Minibinder design against a Campylobacter geochelonis thioester dehydrase family protein

The target was a thioester dehydrase family protein from Campylobacter geochelonis, or possibly one domain of it. Its site combined strands, neighboring helices and loops, and the end of the chain.

Target sequence: MKFSIDTLLPHSNDMIMIDEIVEISPEQITAKRLIKEGDVYVSDAKLAGFAMLELMAQTIGAYAGYYAKTNGAKPTLGFLIGSRKFDILKDGIEVGVCVHIKAVCSIQDESGFGVWDGEIYDQKQIYATAKLSVLSPNQETLERMKSE

Starting binder, 74 residues: EMTLEEAIREAERRGLPGAHNVPEKFPTREEARRVARSLRRIYREKTGDEIVKYFVIKQRDKDGEYYQIFLLFR

In silico complex, binder last:
Amino acid sequence: MKFSIDTLLPHSNDMIMIDEIVEISPEQITAKRLIKEGDVYVSDAKLAGFAMLELMAQTIGAYAGYYAKTNGAKPTLGFLIGSRKFDILKDGIEVGVCVHIKAVCSIQDESGFGVWDGEIYDQKQIYATAKLSVLSPNQETLERMKSE
Amino acid sequence: EMTLEEAIREAERRGLPGAHNVPEKFPTREEARRVARSLRRIYREKTGDEIVKYFVIKQRDKDGEYYQIFLLFR
Repeated sequence: MKFSIDTLLPHSNDMIMIDEIVEISPEQITAKRLIKEGDVYVSDAKLAGFAMLELMAQTIGAYAGYYAKTNGAKPTLGFLIGSRKFDILKDGIEVGVCVHIKAVCSIQDESGFGVWDGEIYDQKQIYATAKLSVLSPNQETLERMKSE
Repeated sequence: EMTLEEAIREAERRGLPGAHNVPEKFPTREEARRVARSLRRIYREKTGDEIVKYFVIKQRDKDGEYYQIFLLFR
């Protein structure tokens, strides 16, 4: 891809949990990640199942960062504010596995609220699926949230 | 003050299926709490569902200390 992940996400480098964008279009993004020792949610040689939402959230964040940079805008934060139908299909993801994280936008309204269908998989299996709710407030709204 | 590692352990203890560390950095605990309450309200309004729990966690990077929101989902 044209941009490195650390320029697309607001996270500190040690919190970035995706390696690169594999495919992106207006409606979807796919990223990949090699799960390795030292990753923040890895213990006992596995990424914990509850942390799979974080992989999906960062993938959606990379989508937002990519299009903001492409349009000459500052990267904006998207808040993953909830999930529905989150199905952890495997107990975790073992160190050494390279997963793909796909997110498809199904709803995006004018207030900055969006709904995405997320999936994490490799060549053998699907690890998790979710329907994710994301809020991308404009700067004025964000400042109001900080003061209320 | 809760750290990211403590929040992760609490997520594991509760057995909830999902967790997310909100990447926005806040200079004070109270500002993080205000934003977390707003996120909870907006989620309820848009979906009719609830964010189960949030924690305000204290973090540090090369520029100093800051606060973040950690969310737990059903």

The binder's first helix lay against target Met15, Tyr41 and Phe50, and its first strand met target Phe50 and Glu54. Its second helix crossed the target strand bearing Phe79 and Ile81 and reached target Met145 and Lys146. All structures and binding outcomes here came from computational prediction, with none measured. Each trial mutated the incumbent, meaning the best binder so far, and was compared with it.

1. Leu39Phe changed a second-helix leucine that rested on target Phe79, Ile81 and Met145. The predicted consequence for complex formation was a gain, and the variant became the incumbent. The phenylalanine kept the first two contacts and exchanged target Met145 for Leu135. The larger ring probably filled this hydrophobic patch more completely.

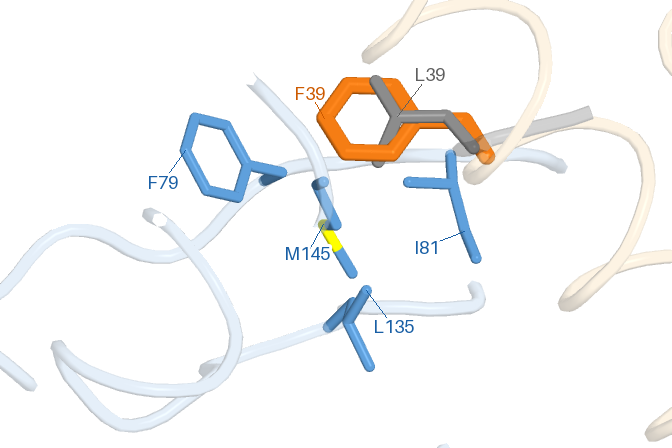
Leu39Phe, with the old side chain gray, the new one orange, and target Phe79, Ile81, Leu135 and Met145 blue. The close-ups each come from a single predicted structure, whose polar contacts are dashed; a bond that most other predictions lack is treated as absent in the text.

2. Pro23Thr+Leu71Val altered a loop proline lying against target Pro10 and His11 and a third-strand leucine touching target Ile81. Predicted engagement of the target waned, and the incumbent stayed. Binder Thr23 hydrogen-bonded to the backbone of target Gly78, while Val71 only grazed target Leu80. The polar contacts gained apparently did not repay the packing lost.

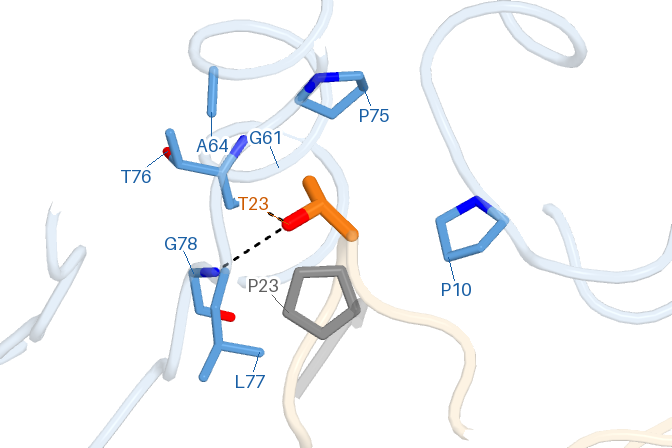
Pro23Thr near target Pro10, Leu77 and Gly78, with the old binder laid onto the new pose.

3. Glu24Gln+Phe73Arg replaced a loop glutamate, which touched target Phe79 and formed a salt bridge with Lys146, and a third-strand ring seated on target Leu53, Leu80, Ile81 and Gly82. The modeled complex suggested essentially unchanged binding, and neither mutation was kept. Binder Gln24 lost the salt bridge, while Arg73 hydrogen-bonded to the target backbone at Ser83 and Arg84. Gains and losses may have canceled.

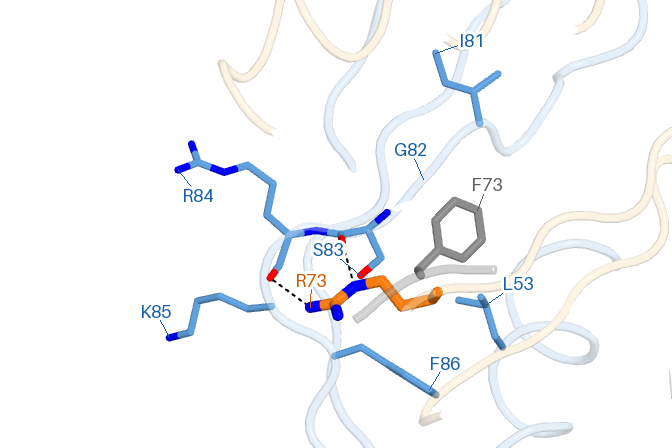
Phe73Arg beside target Leu53, Ser83, Arg84 and Phe86.

4. Glu12Arg+Phe73Asp changed a first-helix glutamate lying on target Phe50 and the same third-strand ring. The predicted interaction gained strength over the incumbent, and both mutations were carried forward. Binder Arg12 stayed on target Phe50 and added a hydrogen bond to target Ser43. Binder Asp73 bonded to both the backbone and side chain of target Ser83. A short acceptor plausibly suited that strand, though neither mutation was tested alone.

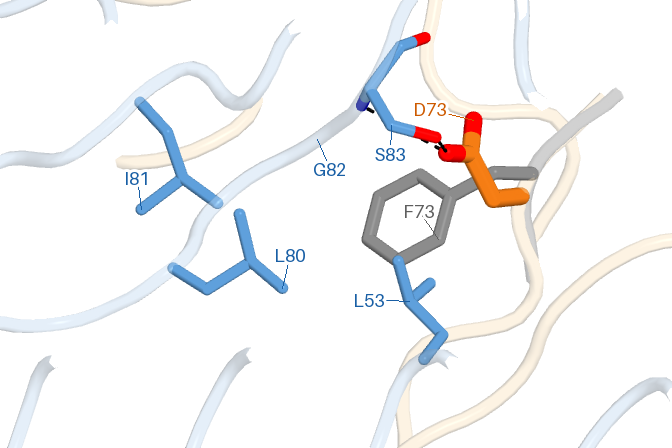
Phe73Asp beside target Leu53, Gly82 and Ser83.

5. Asn21Lys altered a first-strand residue that made a backbone hydrogen bond to target Glu54. The binder was predicted to underperform the incumbent and was dropped. The lysine kept that bond and reached target Met15, but binder Ala11 lost contact with target Phe50. A long, charged side chain here may have disturbed the seating of the first helix.

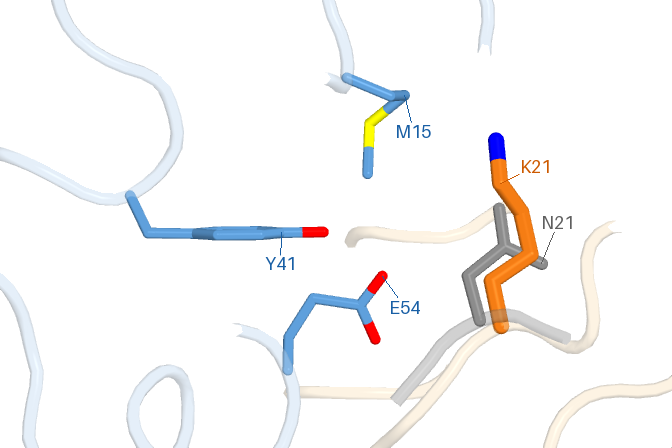
Asn21Lys among target Met15, Tyr41 and Glu54.

6. His20Phe+Phe26Val replaced a first-strand histidine nestled against target Leu53, Ala57 and Leu80, and a loop ring resting on target Lys146. The computed verdict was much worse binding, so the incumbent stood. The variant could not be placed reliably on the target, leaving no contacts to explain the loss.

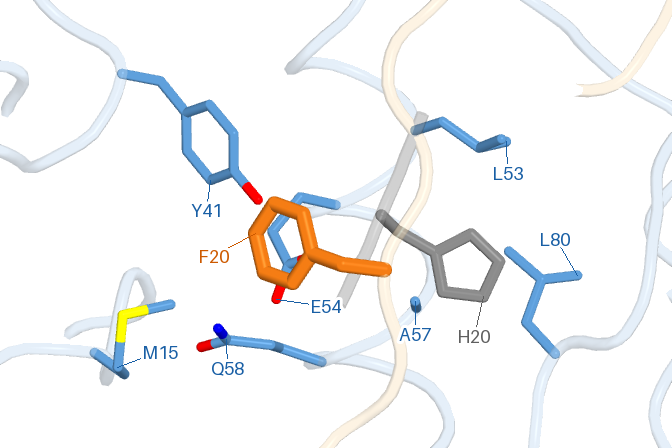
His20Phe near target Leu53, Glu54, Ala57 and Leu80, with the variant laid onto the earlier design's pose.

7. Gly18Gln+Phe70Ile changed a first-strand glycine that skimmed target Phe50, Leu53 and Phe86, and a third-strand ring that brushed target Tyr41. The predicted consequence was a large loss, and the pair was discarded. Binder Gln18 pressed on target Leu53 and Phe86, while binder Ile70 had no stable contact. The backbone hydrogen bond between binder Ala19 and target Phe50 disappeared, suggesting that added bulk at position 18 pushed the strand away.

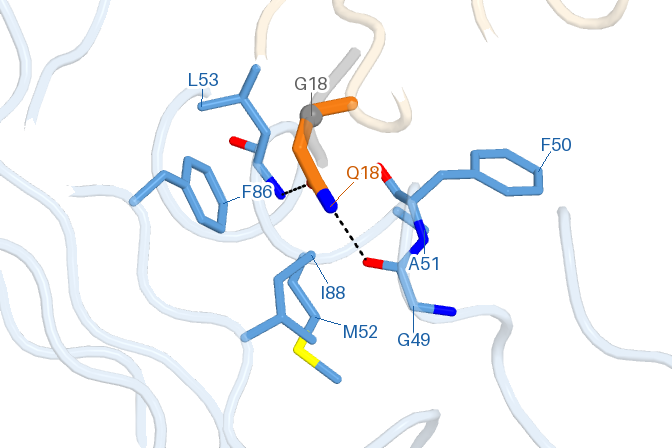
Gly18Gln among target Phe50, Leu53 and Phe86.

8. Phe26Asp+Glu31Phe replaced a loop residue and a second-helix residue that both lay against target Lys146. Modeled engagement waned sharply, and the incumbent remained. Binder Asp26 found no lasting partner despite its complementary charge, and Phe31 only skimmed the target lysine. The second helix also lost contacts with target Met145 and Ser147. Packing around the lysine probably mattered more than simply placing an acid nearby.

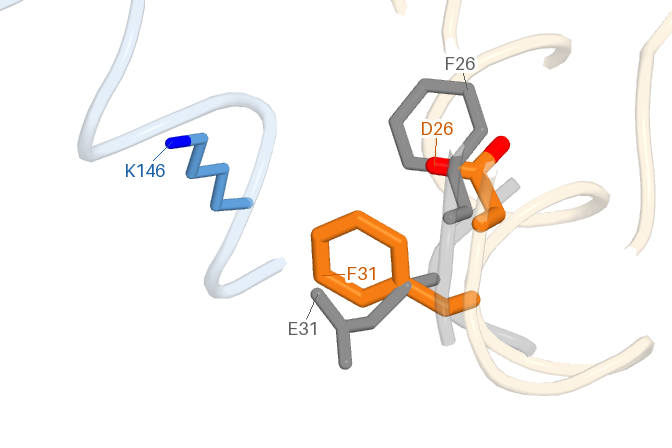
Phe26Asp+Glu31Phe around target Lys146.

9. Ala19Ser added a hydroxyl to a first-strand alanine that packed against target Phe50 and shared a backbone hydrogen bond with it. The modeled complex suggested about the same binding, and the alanine was retained. The serine touched target Leu53 and hydrogen-bonded to Glu54, while binder Gly18 took over the backbone bond and His20 left target Ala57 and Leu80. The strand seemed to trade one set of contacts for a comparable one.

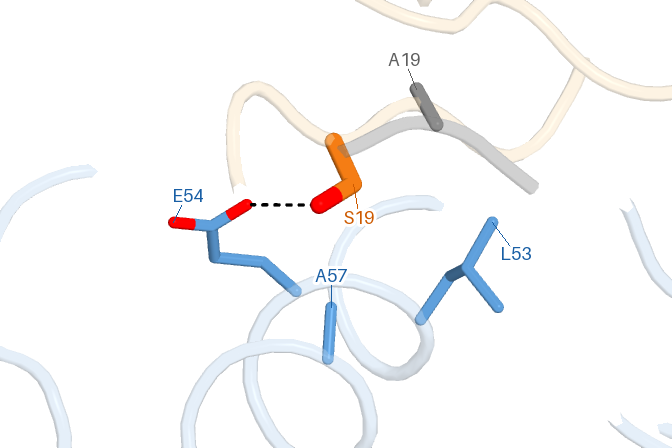
Ala19Ser near target Leu53, Glu54 and Ala57, with the old binder laid onto the new pose.

10. His20Ser+Val22Thr+Ser38Gln+Asp73Phe changed the histidine on target Leu53, Ala57 and Leu80, a loop valine on target Phe79, a second-helix serine on target Met145, and the aspartate bonded to target Ser83. The predicted interaction lost strength, and none was kept. Binder Ser20 hydrogen-bonded to target Glu54, binder Thr22 and Gln38 kept the old partners, and Phe73 recovered its original packing. Losing the histidine's packing or the aspartate's bonds could have been responsible.

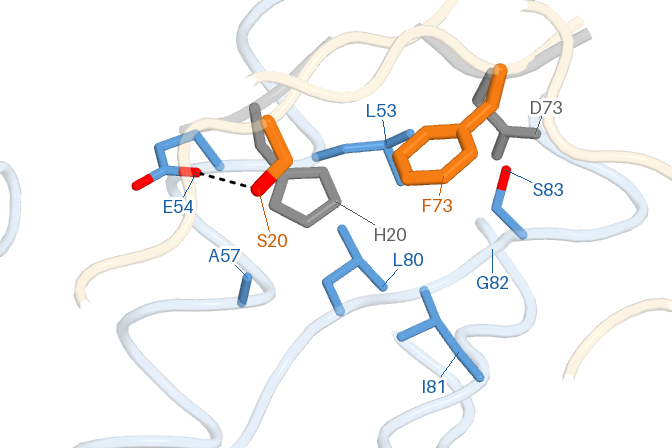
His20Ser and Asp73Phe with target Leu53, Glu54, Leu80 and Ser83.

11. Pro17Phe+Tyr43Lys replaced a loop proline on target Phe86 and a second-helix tyrosine that touched target Ile81, Gly82 and Ser133 and bonded to the Ser83 backbone. The variant was predicted to outbind the incumbent and succeeded it. Binder Lys43 preserved all the tyrosine's contacts except target Ser133, while binder Phe17 lightly met target Phe50, Phe86 and Ile88. These contacts did not explain the gain.

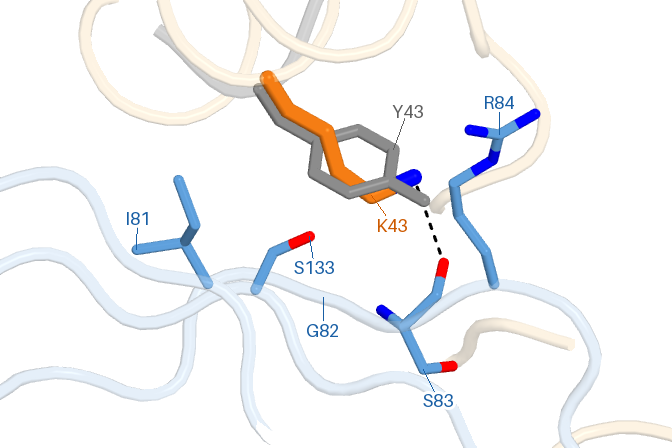
Tyr43Lys beside target Ile81, Gly82, Ser83 and Ser133.

12. Asn21Leu+Ser38Lys+Tyr54Asn+Gln59Arg changed the asparagine bonded to target Glu54, the serine meeting target Met145 and Glu148, and two second-strand residues: a tyrosine bonded to the backbone of target Ile81 and a glutamine without a regular partner. The computed verdict was improved binding, and all four entered the incumbent. Binder Leu21 kept the backbone bond, and Lys38 lay along target Met145 and Glu148, bonding to the latter's backbone. Binder Asn54 lost contact, and Arg59 grazed target Asp14 and Met15. Positive charge near the target's acids may have helped, but no mutation could be credited individually.

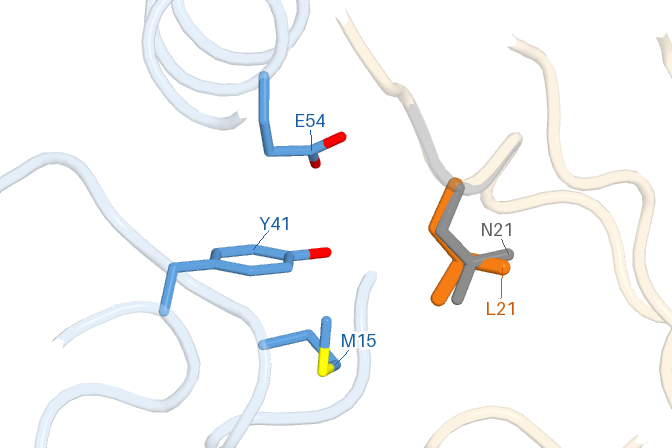
Asn21Leu among target Met15, Tyr41 and Glu54.

13. Leu16His+Arg59Gln altered a loop leucine that brushed target Phe86 and Ile88 and reverted the arginine near target Asp14 and Met15. The predicted consequence was a large loss, and the incumbent held. The binder shifted, with His16 lightly touching target Ser83 and Ser133 and binder Gln59 lacking a partner. Contacts with target Met15, Phe50 and Phe79 were lost. A polar ring may have been poorly suited to the leucine's hydrophobic surroundings.

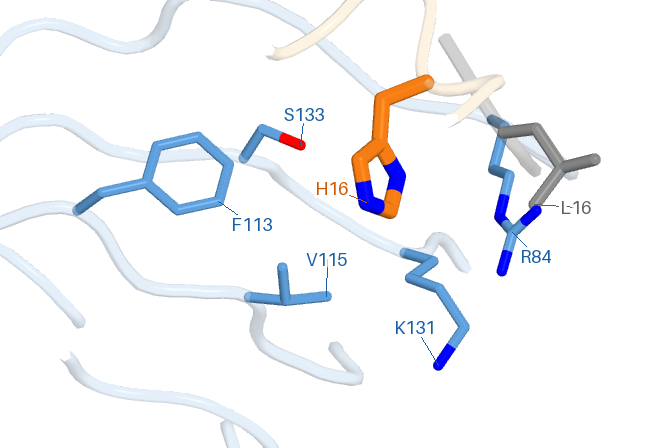
Leu16His near target Arg84, Phe113 and Ser133, with the old binder laid onto the new pose.

14. Ala11Thr enlarged a first-helix alanine resting on target Phe50. Predicted engagement waned, and the alanine stayed. The threonine still touched that ring, but binder Arg74 lost its backbone hydrogen bond with target Lys85. The branched side chain may have nudged the binder, although the local contacts showed no clear cause.

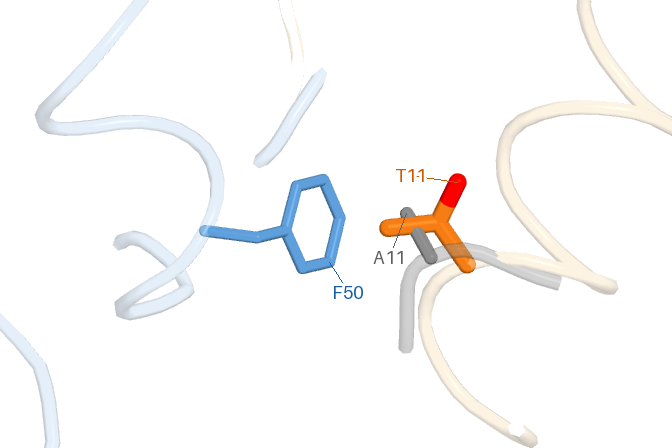
Ala11Thr against target Phe50.

15. His20Lys+Phe26Trp+Arg34Lys+Asp73Glu changed the histidine, by then hydrogen-bonded to target Glu54, the ring on target Lys146, a second-helix arginine spanning target Lys146 to Glu148, and the aspartate on target Ser83. The modeled complex suggested much looser binding, and all were discarded. Binder Lys20 packed without the hydrogen bond, and Trp26 stayed on target Lys146. Binder Lys34 lost contact, and Glu73 left target Ser83 for Leu53. Conserving charge at binder positions 34 and 73 apparently did not conserve the geometry their bonds needed.

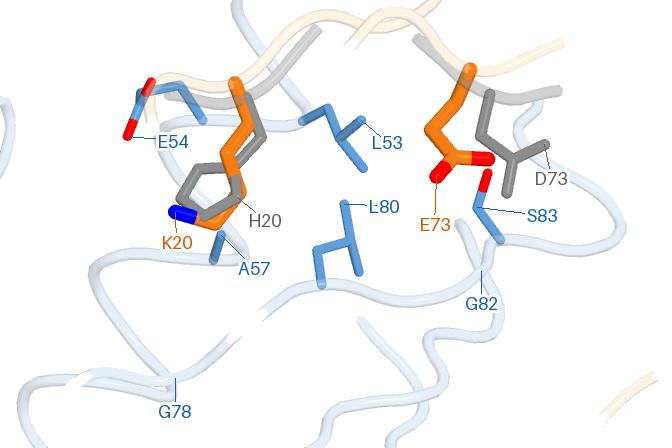
His20Lys and Asp73Glu with target Leu53, Glu54, Leu80 and Ser83.

16. Gly18Tyr+His20Arg enlarged the glycine close to target Phe50, Leu53 and Phe86 and the histidine contacting target Glu54, Ala57 and Leu80. The predicted interaction lost much of its strength, leaving the incumbent in place. No trustworthy arrangement of the complex emerged, so crowding along the first strand remained only a guess.

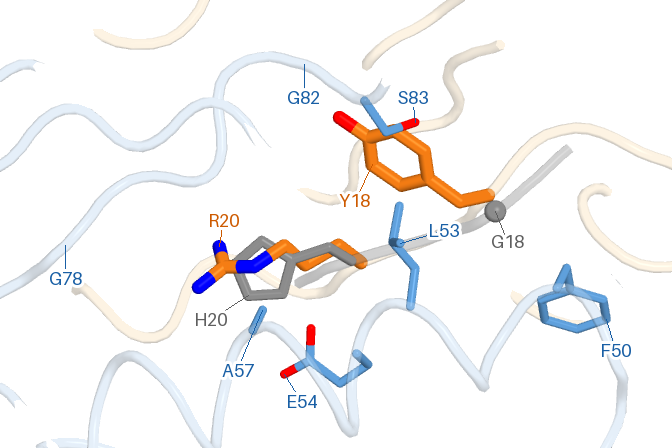
Gly18Tyr+His20Arg near target Phe50, Leu53, Glu54 and Ala57.

17. Phe70Tyr added a hydroxyl to the third-strand ring that brushed target Tyr41. The binder was expected to underperform the incumbent and was not kept. The new tyrosine hydrogen-bonded to target Tyr41, but binder Leu4 came off target Met15. The bond may not have offset that loss and the cost of taking the hydroxyl out of water.

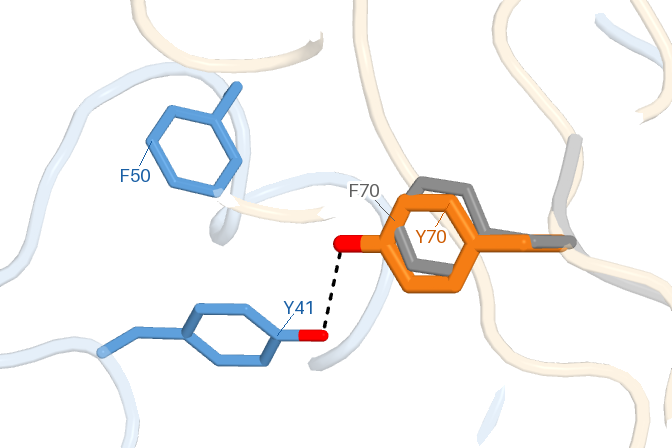
Phe70Tyr beside target Tyr41 and Phe50.

18. Gly18Leu+Lys38Asn replaced the glycine skimming target Phe50, Leu53 and Phe86 and the lysine on target Met145 and Glu148. The computed verdict was much worse binding, and the incumbent stood. Binder Leu18 packed against target Phe50, Leu53, Phe86 and Ile88, while binder Asn38 lost target Glu148. Binder Arg74 also lost its bonds to target Ser83 and Lys85. The leucine may have acted as a wedge despite its hydrophobic match.

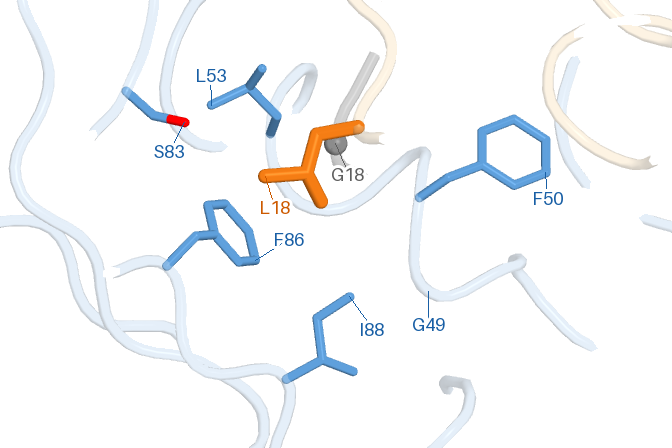
Gly18Leu among target Phe50, Leu53, Phe86 and Ile88.

19. His20Arg+Ile42Phe changed the histidine contacting target Glu54, Ala57 and Leu80 and a second-helix isoleucine on target Ile81 and Leu135. The predicted consequence was a large loss, and neither was kept. Binder Arg20 hydrogen-bonded to the backbone of target Leu80 instead of to Glu54, and binder Phe42 retained the isoleucine's partners. Contacts with target Met15, Phe79 and Lys146 fell away elsewhere, suggesting that the larger side chains hindered close seating.

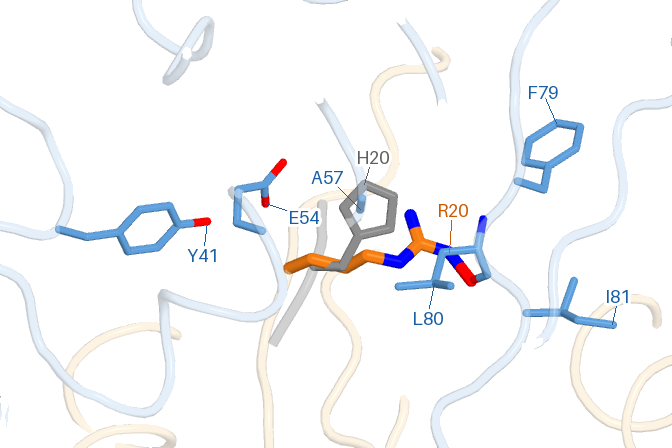
His20Arg among target Glu54, Ala57, Phe79 and Leu80.

The best design came from trial 12 and was predicted to bind far better than the start, with a confidently modeled interface. It carried Glu12Arg+Pro17Phe+Asn21Leu+Ser38Lys+Leu39Phe+Tyr43Lys+Tyr54Asn+Gln59Arg+Phe73Asp.

Final sequence: EMTLEEAIREARRRGLFGAHLVPEKFPTREEARRVARKFRRIKREKTGDEIVKNFVIKRRDKDGEYYQIFLLDR

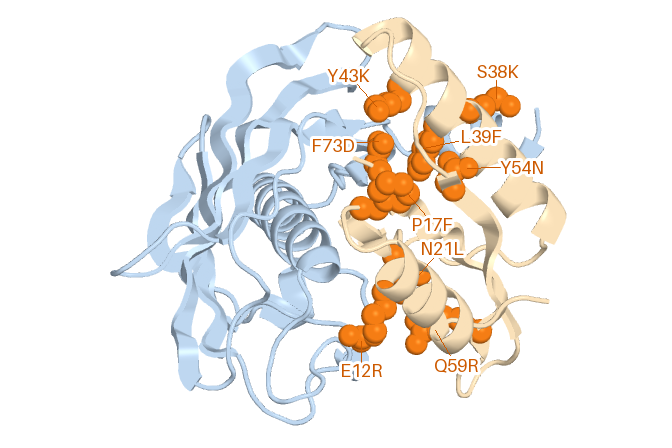
The whole final complex, with the target pale blue, the binder pale orange, and side chains that differ from the start as orange spheres.

The predictions favored hydrophobic cover for target Phe79, Ile81 and Leu135, supplied by binder Val22, Phe39, Ile42 and Leu71. Phenylalanine at 39 was the only gain isolated by a single mutation. Beside this patch, the favored designs offered hydrogen bonds to target Ser83 and Lys85 through binder Lys43, a short Asp73 and the Arg74 backbone. Binder Lys46 and Asp49 formed salt bridges with target Asp109 and Arg84, respectively. The target's final residues were held by a phenylalanine at binder position 26 and long charged side chains at 24, 31, 34 and 38.

Around target Phe50 and Glu54, the predictions favored a close approach: small residues at binder positions 11, 18 and 19, and a histidine at 20 able both to pack and to hydrogen-bond. Every variant replacing binder Gly18, His20 or Phe26 was predicted to bind worse, although each carried other mutations too. Threonine at 11, lysine at 21 and tyrosine at 70 were each disfavored alone. Above all, the predictions argued against adding bulk at binder position 18, where new local packing came with lost backbone hydrogen bonds elsewhere.